# Mutating an antibody Fv against a bacterial DUF2513 domain-containing protein

Target sequence: MKLNPDCIRDILITVESMEYNTAYTLTKLCTQLPSYSEEELNYHCLQLIDAGLLNAKAINVMGQISPQLWRIFDLTYPGHQFLADVRSDTTWNKTKKIAKNVGSESLHALKDIAVGVVTAAIQNQFGSH

Starting Fv: VH: QVQLQESGAELVRPGASVKLSCKASGYTFTSYAMNWVKQRPGQGLEWIGNIFPRSGSTNYNQKFKDKATLTVDKSSNTAYIQLSSPTSEDSAVYYCTRWSSGGPYWGQGTTLTVSA VL: DIQLTQSPALMSASPGEKVTMTCSASSSVDFIYWYQQKPRSSPKPWIYLTSDLVSGVPARFSGSGSGTSYSLTISSMEAEDAATYYCQQLFRDPSTFGGGTKLELK

Predicted structure:
Amino acid sequence: MKLNPDCIRDILITVESMEYNTAYTLTKLCTQLPSYSEEELNYHCLQLIDAGLLNAKAINVMGQISPQLWRIFDLTYPGHQFLADVRSDTTWNKTKKIAKNVGSESLHALKDIAVGVVTAAIQNQFGSH
Amino acid sequence: QVQLQESGAELVRPGASVKLSCKASGYTFTSYAMNWVKQRPGQGLEWIGNIFPRSGSTNYNQKFKDKATLTVDKSSNTAYIQLSSPTSEDSAVYYCTRWSSGGPYWGQGTTLTVSA
Amino acid sequence: DIQLTQSPALMSASPGEKVTMTCSASSSVDFIYWYQQKPRSSPKPWIYLTSDLVSGVPARFSGSGSGTSYSLTISSMEAEDAATYYCQQLFRDPSTFGGGTKLELK
Repeated sequence: MKLNPDCIRDILITVESMEYNTAYTLTKLCTQLPSYSEEELNYHCLQLIDAGLLNAKAINVMGQISPQLWRIFDLTYPGHQFLADVRSDTTWNKTKKIAKNVGSESLHALKDIAVGVVTAAIQNQFGSH
Repeated sequence: QVQLQESGAELVRPGASVKLSCKASGYTFTSYAMNWVKQRPGQGLEWIGNIFPRSGSTNYNQKFKDKATLTVDKSSNTAYIQLSSPTSEDSAVYYCTRWSSGGPYWGQGTTLTVSA
Repeated sequence: DIQLTQSPALMSASPGEKVTMTCSASSSVDFIYWYQQKPRSSPKPWIYLTSDLVSGVPARFSGSGSGTSYSLTISSMEAEDAATYYCQQLFRDPSTFGGGTKLELK
């Protein structure tokens, strides 16, 4: 399945909104994000776990080649950092455009580009010296 | 909404091969294996095997390896079970079922009667 | 093959009683699935992944356990809960089912 960057950000926003000391099932996540299919949400959660952005657990079940998301517990520290960089639509749209132009929309690339976009915005604030 | 619609009840004579169907809708058919389960009156539930529709790869319970053949038609989102040389021991309700991240889904069952 | 042994095979409960039934595995499994079946009906998924209720299952139901020992509990019996309950494992090939627990209204 192709990575959908908007699905990534929407999952992170949704998980950030979880109350402290709670956990989501995949069913709960589907209810919160009804514009994405169950398959698409499961896939992107697996990618977020692998990238270290999501504190969650997946399990292997007979009849599925891909693991099944069991519980989402929280964002990781890196997950919070990435979401802070991409929460703004302005920053997010720039990040996605740059990623597409350089031909890499991997999570690693999205993270690095987002940092660069924020850094450039900060420098522009100070460039009038 | 996920739905698994099974074919209607079958009455066959011993030895006459029979093929039962399960039509899937409401999800991407090729993303999940389709499982088959047998239930005889008073005998409980037995897993027969599964098939991965994308590859056609099958896994069988050893008890059914020489009895059941699982196939799919990806163009019609339909899974099939064929029972070879049926005997009275094959008289049962046959279910198709799909497992997923959001929980299991089951068809309504197909009753097979093998009668002389 | 993993054998699942359900206990008791038959039980009864009055309305309002707490009901607990067990599913024991011959060796460790990761999770257990539970089904409710009424006469002349197909099995209905009831609890998946040991403790997650299928949508529409009343909150009086719960599942628990790990390793080789699992249970289904009804906190307060209701007449509609009379049924046969099956457990299943699907983490060791072949997938296997328990023999069932028939729960009757007393």

The site on this DUF2513 protein centred on the loop from N60 to I65, flanked by strand residues I59, Q68, W70 and R71, with helical E38 and E39 forming an acidic edge. Binder residues are marked VH or VL and numbered sequentially along each chain; unmarked residues are the target's. All structures and outcomes here were computed, not measured.

## 1. VL F31Y + VL F91W

VL F31 rested against I59 and W70, and VL F91 against I59, N60 and V61. With both enlarged, predicted affinity was lower than for the starting design, which remained the incumbent. No reliable pose emerged to explain why.

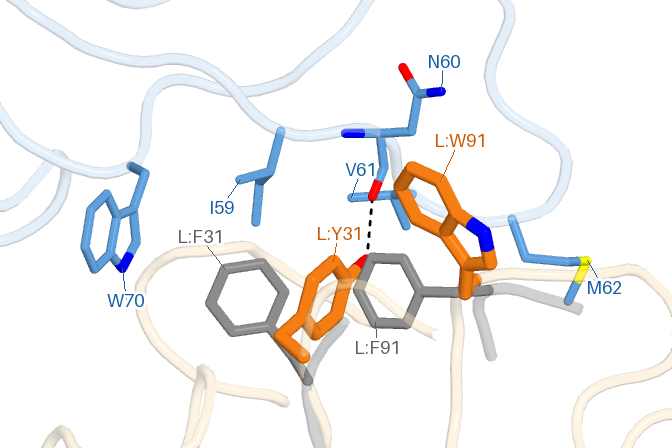
VL F31Y + VL F91W near I59, N60, V61 and W70, with old side chains gray, new ones orange and target residues blue. Only one of the repeated predictions is pictured each time, with dashes for its possible hydrogen bonds; the description keeps to bonds found in a majority of the models.

## 2. VH S31H + VH G103P

VH S31 only grazed E39, and VH G103 had no consistent target contact. This pair made the Fv a tighter predicted partner and was carried forward.

VH H31 lay against E39 and hydrogen-bonded to it, while the VH G102 backbone lost its bond to E38. Histidine's longer reach may have helped, as might proline stiffening CDR-H3, but their effects were not separated.

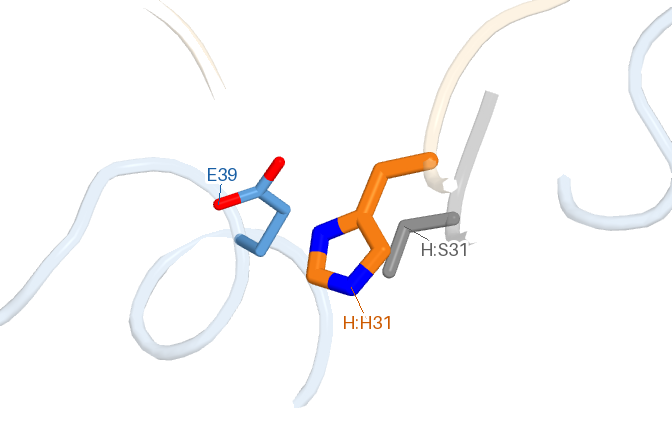
VH S31H beside E39.

## 3. VL L49I + VL F91L

VL L49 touched I59 and W70, while VL F91 covered I59 through V61. Predicted recognition of the target was poorer, so the incumbent stayed. Although both replacements were hydrophobic, the variant had no dependable pose, leaving the cause open.

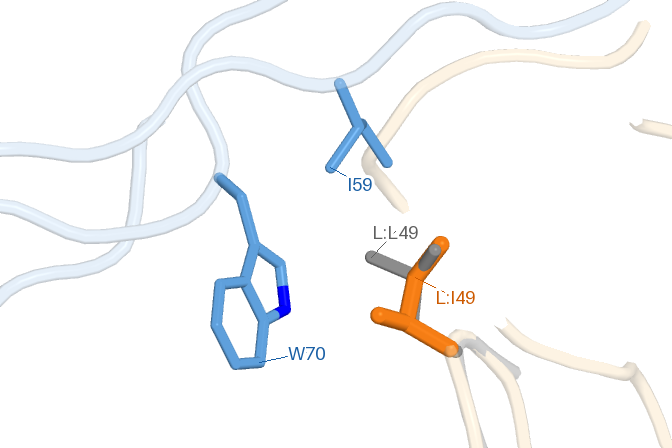
VL L49I beside I59 and W70.

## 4. VL F31Y

This mutation added a hydroxyl to the ring contacting I59 and W70. The modelled interaction was weakened, and the variant was dropped.

VL Y31 kept I59 but lost W70, and VL F91 lost N60. The hydroxyl apparently offered nothing here to repay the lost packing.

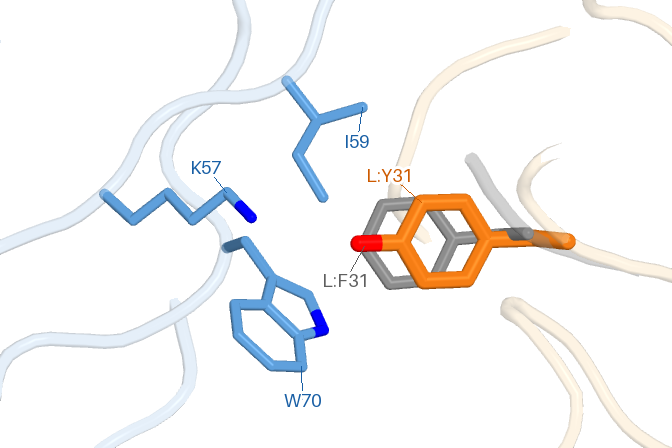
VL F31Y among K57, I59 and W70.

## 5. VL L90F

VL L90, in CDR-L3, sat against V61 and shared a backbone hydrogen bond with M62. With phenylalanine introduced, the predicted complex was tighter, making this the incumbent.

Both contacts persisted. Elsewhere, VH Y32 gained contacts with E38 and E39, and the VH A33 backbone bonded to Q64, though some packing against G63, I59 and N60 disappeared. The larger ring may fit the hydrophobic loop better, but its unchanged contacts do not establish that.

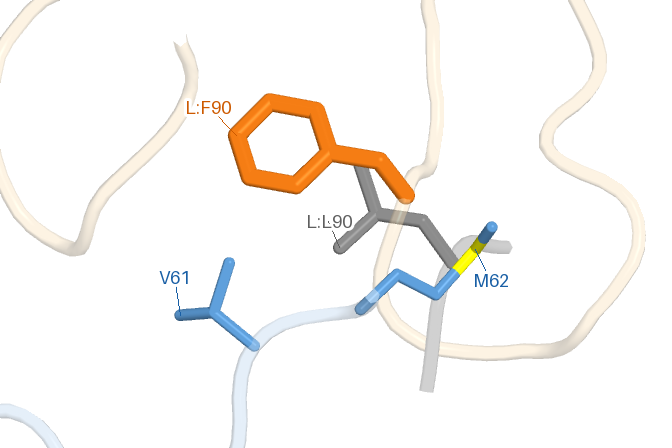
VL L90F beside V61 and M62.

## 6. VL F31Y

VL F31, still against I59 and W70, became tyrosine again, now alongside VL F90. Computed affinity was lower than the incumbent's, so phenylalanine stayed.

The tyrosine kept I59 and hydrogen-bonded to the N60 backbone, and VL S51 gained a bond to R71. These gains seemingly did not offset losing W70 packing and the bond from VH A33 to Q64 in this background.

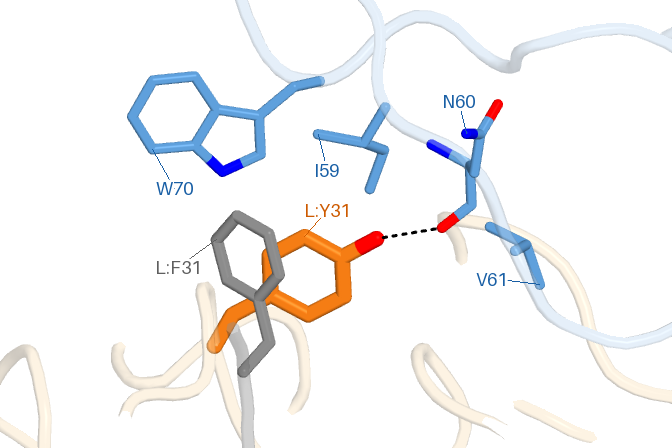
VL F31Y among I59, N60, V61 and W70.

## 7. VH Y32V

VH Y32, in CDR-H1, hydrogen-bonded to E38 and E39 and leaned on E39. With valine engineered in, the target had a tighter predicted partner, and the mutation was kept.

VH V32 nestled against Q64. VH A33 switched its backbone bond from Q64 to G63, VH F52 regained G63, and VH W99 met M62, although VH S101 lost I59. The smaller residue probably let VH settle around the target loop, outweighing the lost bonds.

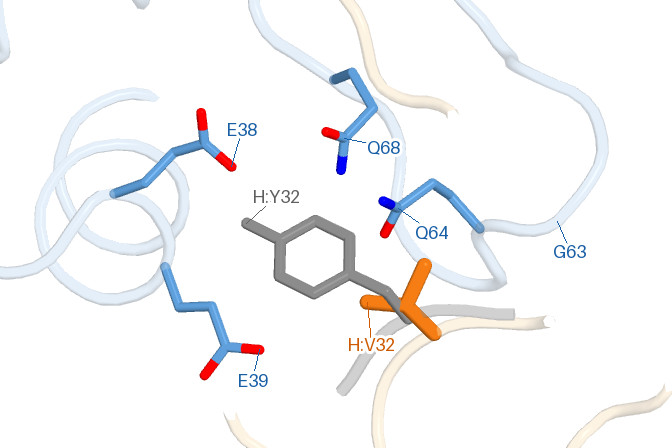
VH Y32V among E38, E39, G63 and Q64.

## 8. VH S101V

VH S101, in CDR-H3, touched Q68 and hydrogen-bonded to the L69 backbone. In this variant, modelled recognition was much poorer, and serine was retained.

Valine contacted I59 and Q68 but had no hydroxyl for L69. The salt bridge from VH R98 to E38 also vanished, along with VH P103 packing against T27 and the bond from VL Y48 to T25. The serine likely anchored the surrounding interface.

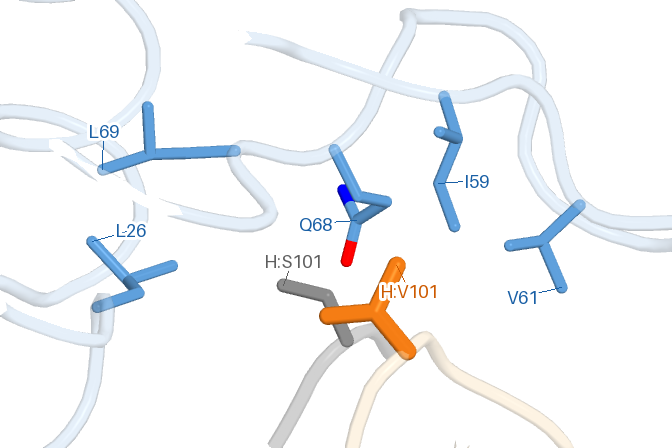
VH S101V among I59, Q68 and L69.

## 9. VL Y48K + VL F91D

Framework residue VL Y48 hydrogen-bonded to T25 and lay across T25 and T27; VL F91 touched I59 and V61. The predicted interaction was greatly weakened, and neither mutation was kept.

No trustworthy pose resulted. Replacing two packed rings with charges may have carried a desolvation cost, though neither mutation can be singled out.

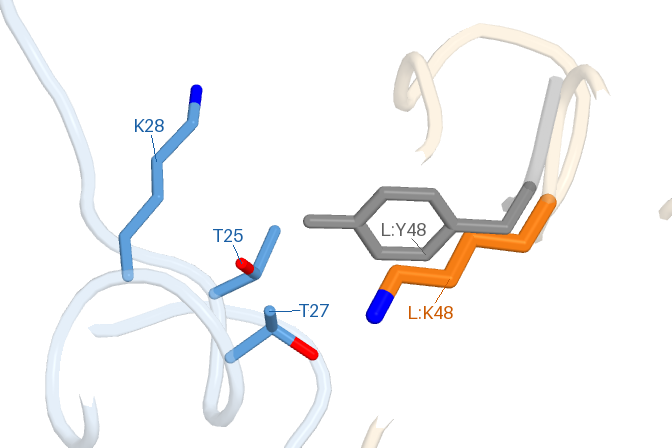
VL Y48K, laid onto the earlier design's pose, near T25, T27 and K28.

## 10. VH H31S + VH V32Y

These mutations restored two starting residues, replacing VH H31, bonded to E39, and VH V32, against Q64. The computed complex was weaker, so the incumbent stood.

VH S31 and VH Y32 both touched E39, and hydrogen bonds formed to E38, E39, Q64 and Q68. However, the G63 and M62 contacts gained in variant 7 disappeared, suggesting that fit around the loop mattered more than extra polar contacts.

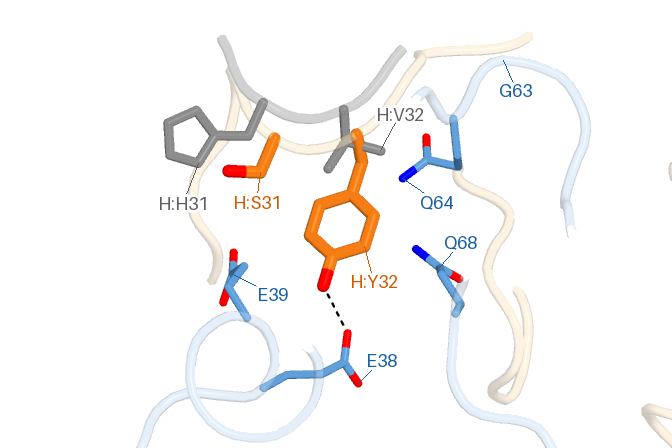
VH H31S + VH V32Y among E38, E39, G63 and Q64.

## 11. VL F31Y + VL F91Q

VL F31 contacted I59 and W70, and VL F91 contacted I59 and V61. Predicted affinity was higher than the incumbent's, and both mutations were adopted.

VL Y31 kept I59 and bonded to the N60 backbone, while the VL Q91 backbone also bonded to N60. VL F90 gained M62 packing, and the VL L49 backbone bonded to R71. Since tyrosine alone had lost twice, glutamine may have made room for it. However, VL F91Q was never tested alone, and VH V32 had arrived since those losses.

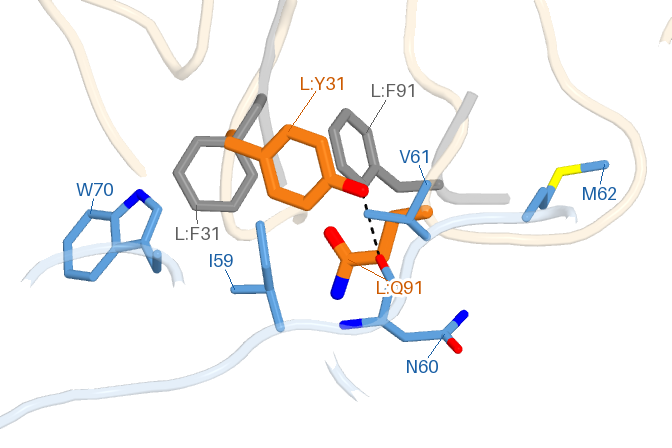
VL F31Y + VL F91Q among I59, N60, V61, M62 and W70.

## 12. VH S100L + VL S51Y

VH S100 lightly brushed E38, V61, Q64 and Q68, and VL S51 hydrogen-bonded to R71. The pair made the Fv a looser predicted partner and was discarded.

Leucine pressed against Q64 and Q68, while tyrosine replaced the R71 bond with packing. Backbone bonds to Q64 appeared, but VH V32 lost Q64, VH A33 its G63 bond, and VH F52 its G63 packing. Added bulk may have displaced VH from the loop.

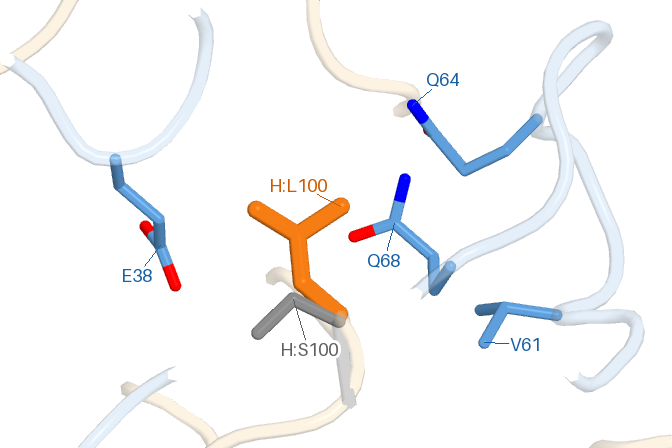
VH S100L among E38, V61, Q64 and Q68.

## 13. VH W99S + VL D93F

Both original residues touched M62, and the VH W99 backbone also bonded to Q64. Predicted recognition was far poorer, leaving the incumbent in place.

The variant could not be placed reliably. Disrupting the enclosure around M62 is a plausible cause, but either mutation could be responsible.

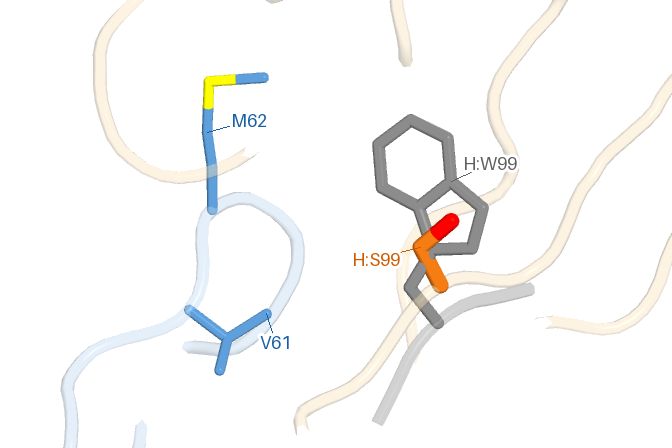
VH W99S near V61 and M62.

## 14. VH N50R

VH N50, in CDR-H2, made only glancing contact with M62 and G63. The modelled interaction was sharply weakened, so asparagine stayed.

Arginine reached M62, but VH W47 and VH W99 both lost it, and VH F52 lost I65. The long, charged side chain probably intruded on an aromatic pocket well suited to methionine.

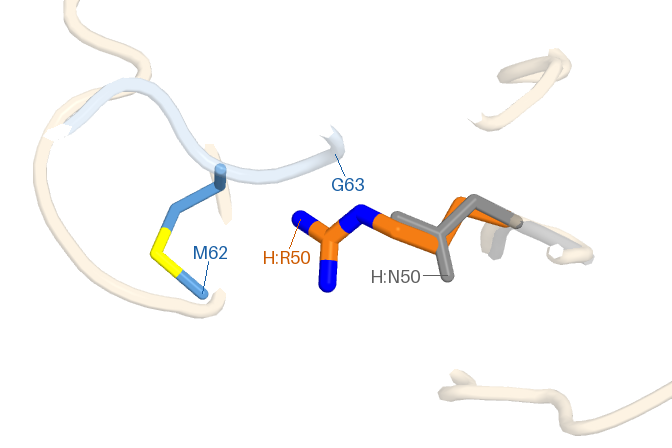
VH N50R beside M62 and G63.

## 15. VH G102R

VH G102, in CDR-H3, just skimmed T27. With arginine introduced, the predicted complex was much weaker, and glycine was kept.

There was no convincing pose to interpret. The position may lack room, or may need backbone angles that favor glycine.

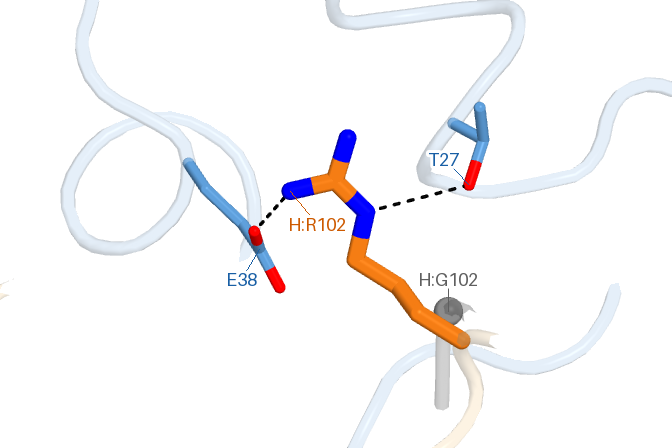
VH G102R near T27 and E38.

## The final design and what the target wants

Variant 11 was the overall best, predicted to bind far better than the start, with a confidently modelled interface. It carried VH S31H + VH Y32V + VH G103P + VL F31Y + VL L90F + VL F91Q.

Final Fv: VH: QVQLQESGAELVRPGASVKLSCKASGYTFTHVAMNWVKQRPGQGLEWIGNIFPRSGSTNYNQKFKDKATLTVDKSSNTAYIQLSSPTSEDSAVYYCTRWSSGPPYWGQGTTLTVSA VL: DIQLTQSPALMSASPGEKVTMTCSASSSVDYIYWYQQKPRSSPKPWIYLTSDLVSGVPARFSGSGSGTSYSLTISSMEAEDAATYYCQQFQRDPSTFGGGTKLELK

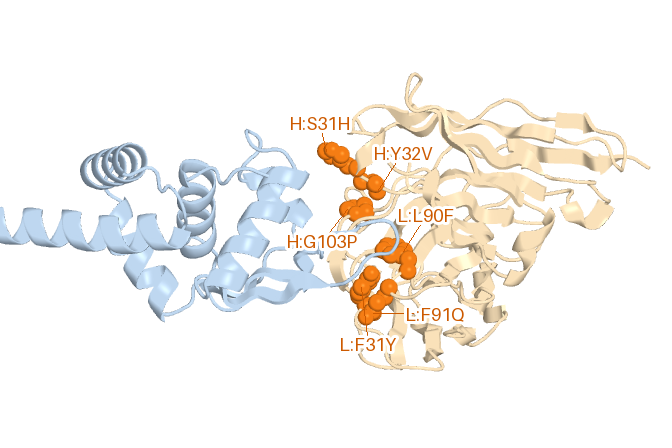
The final complex, with the target pale blue, the binder pale orange and side chains differing from the start as orange spheres.

The predictions favor an aromatic enclosure for the target loop: VH W47, VH W99 and VL F90 around M62, and VH F52 against G63 and I65. Backbone bonds from VL F90 to M62 and VH A33 to G63 secure it, apparently helped by compact VH V32. Beside N60, they favor polar VL Y31 and VL Q91 as a pair.

Around the rim, they favor matched polar partners: VH H31 for E39, VH R98 for E38, VH S101 for the L69 backbone, VL Y48 for T25, and acidic VL D30 and VL D52 for K57, K28 and R71.

They disfavor arginine in place of VH N50 or VH G102, removing the VH S101 hydroxyl, and gaining peripheral hydrogen bonds at the expense of the fit around M62 and G63.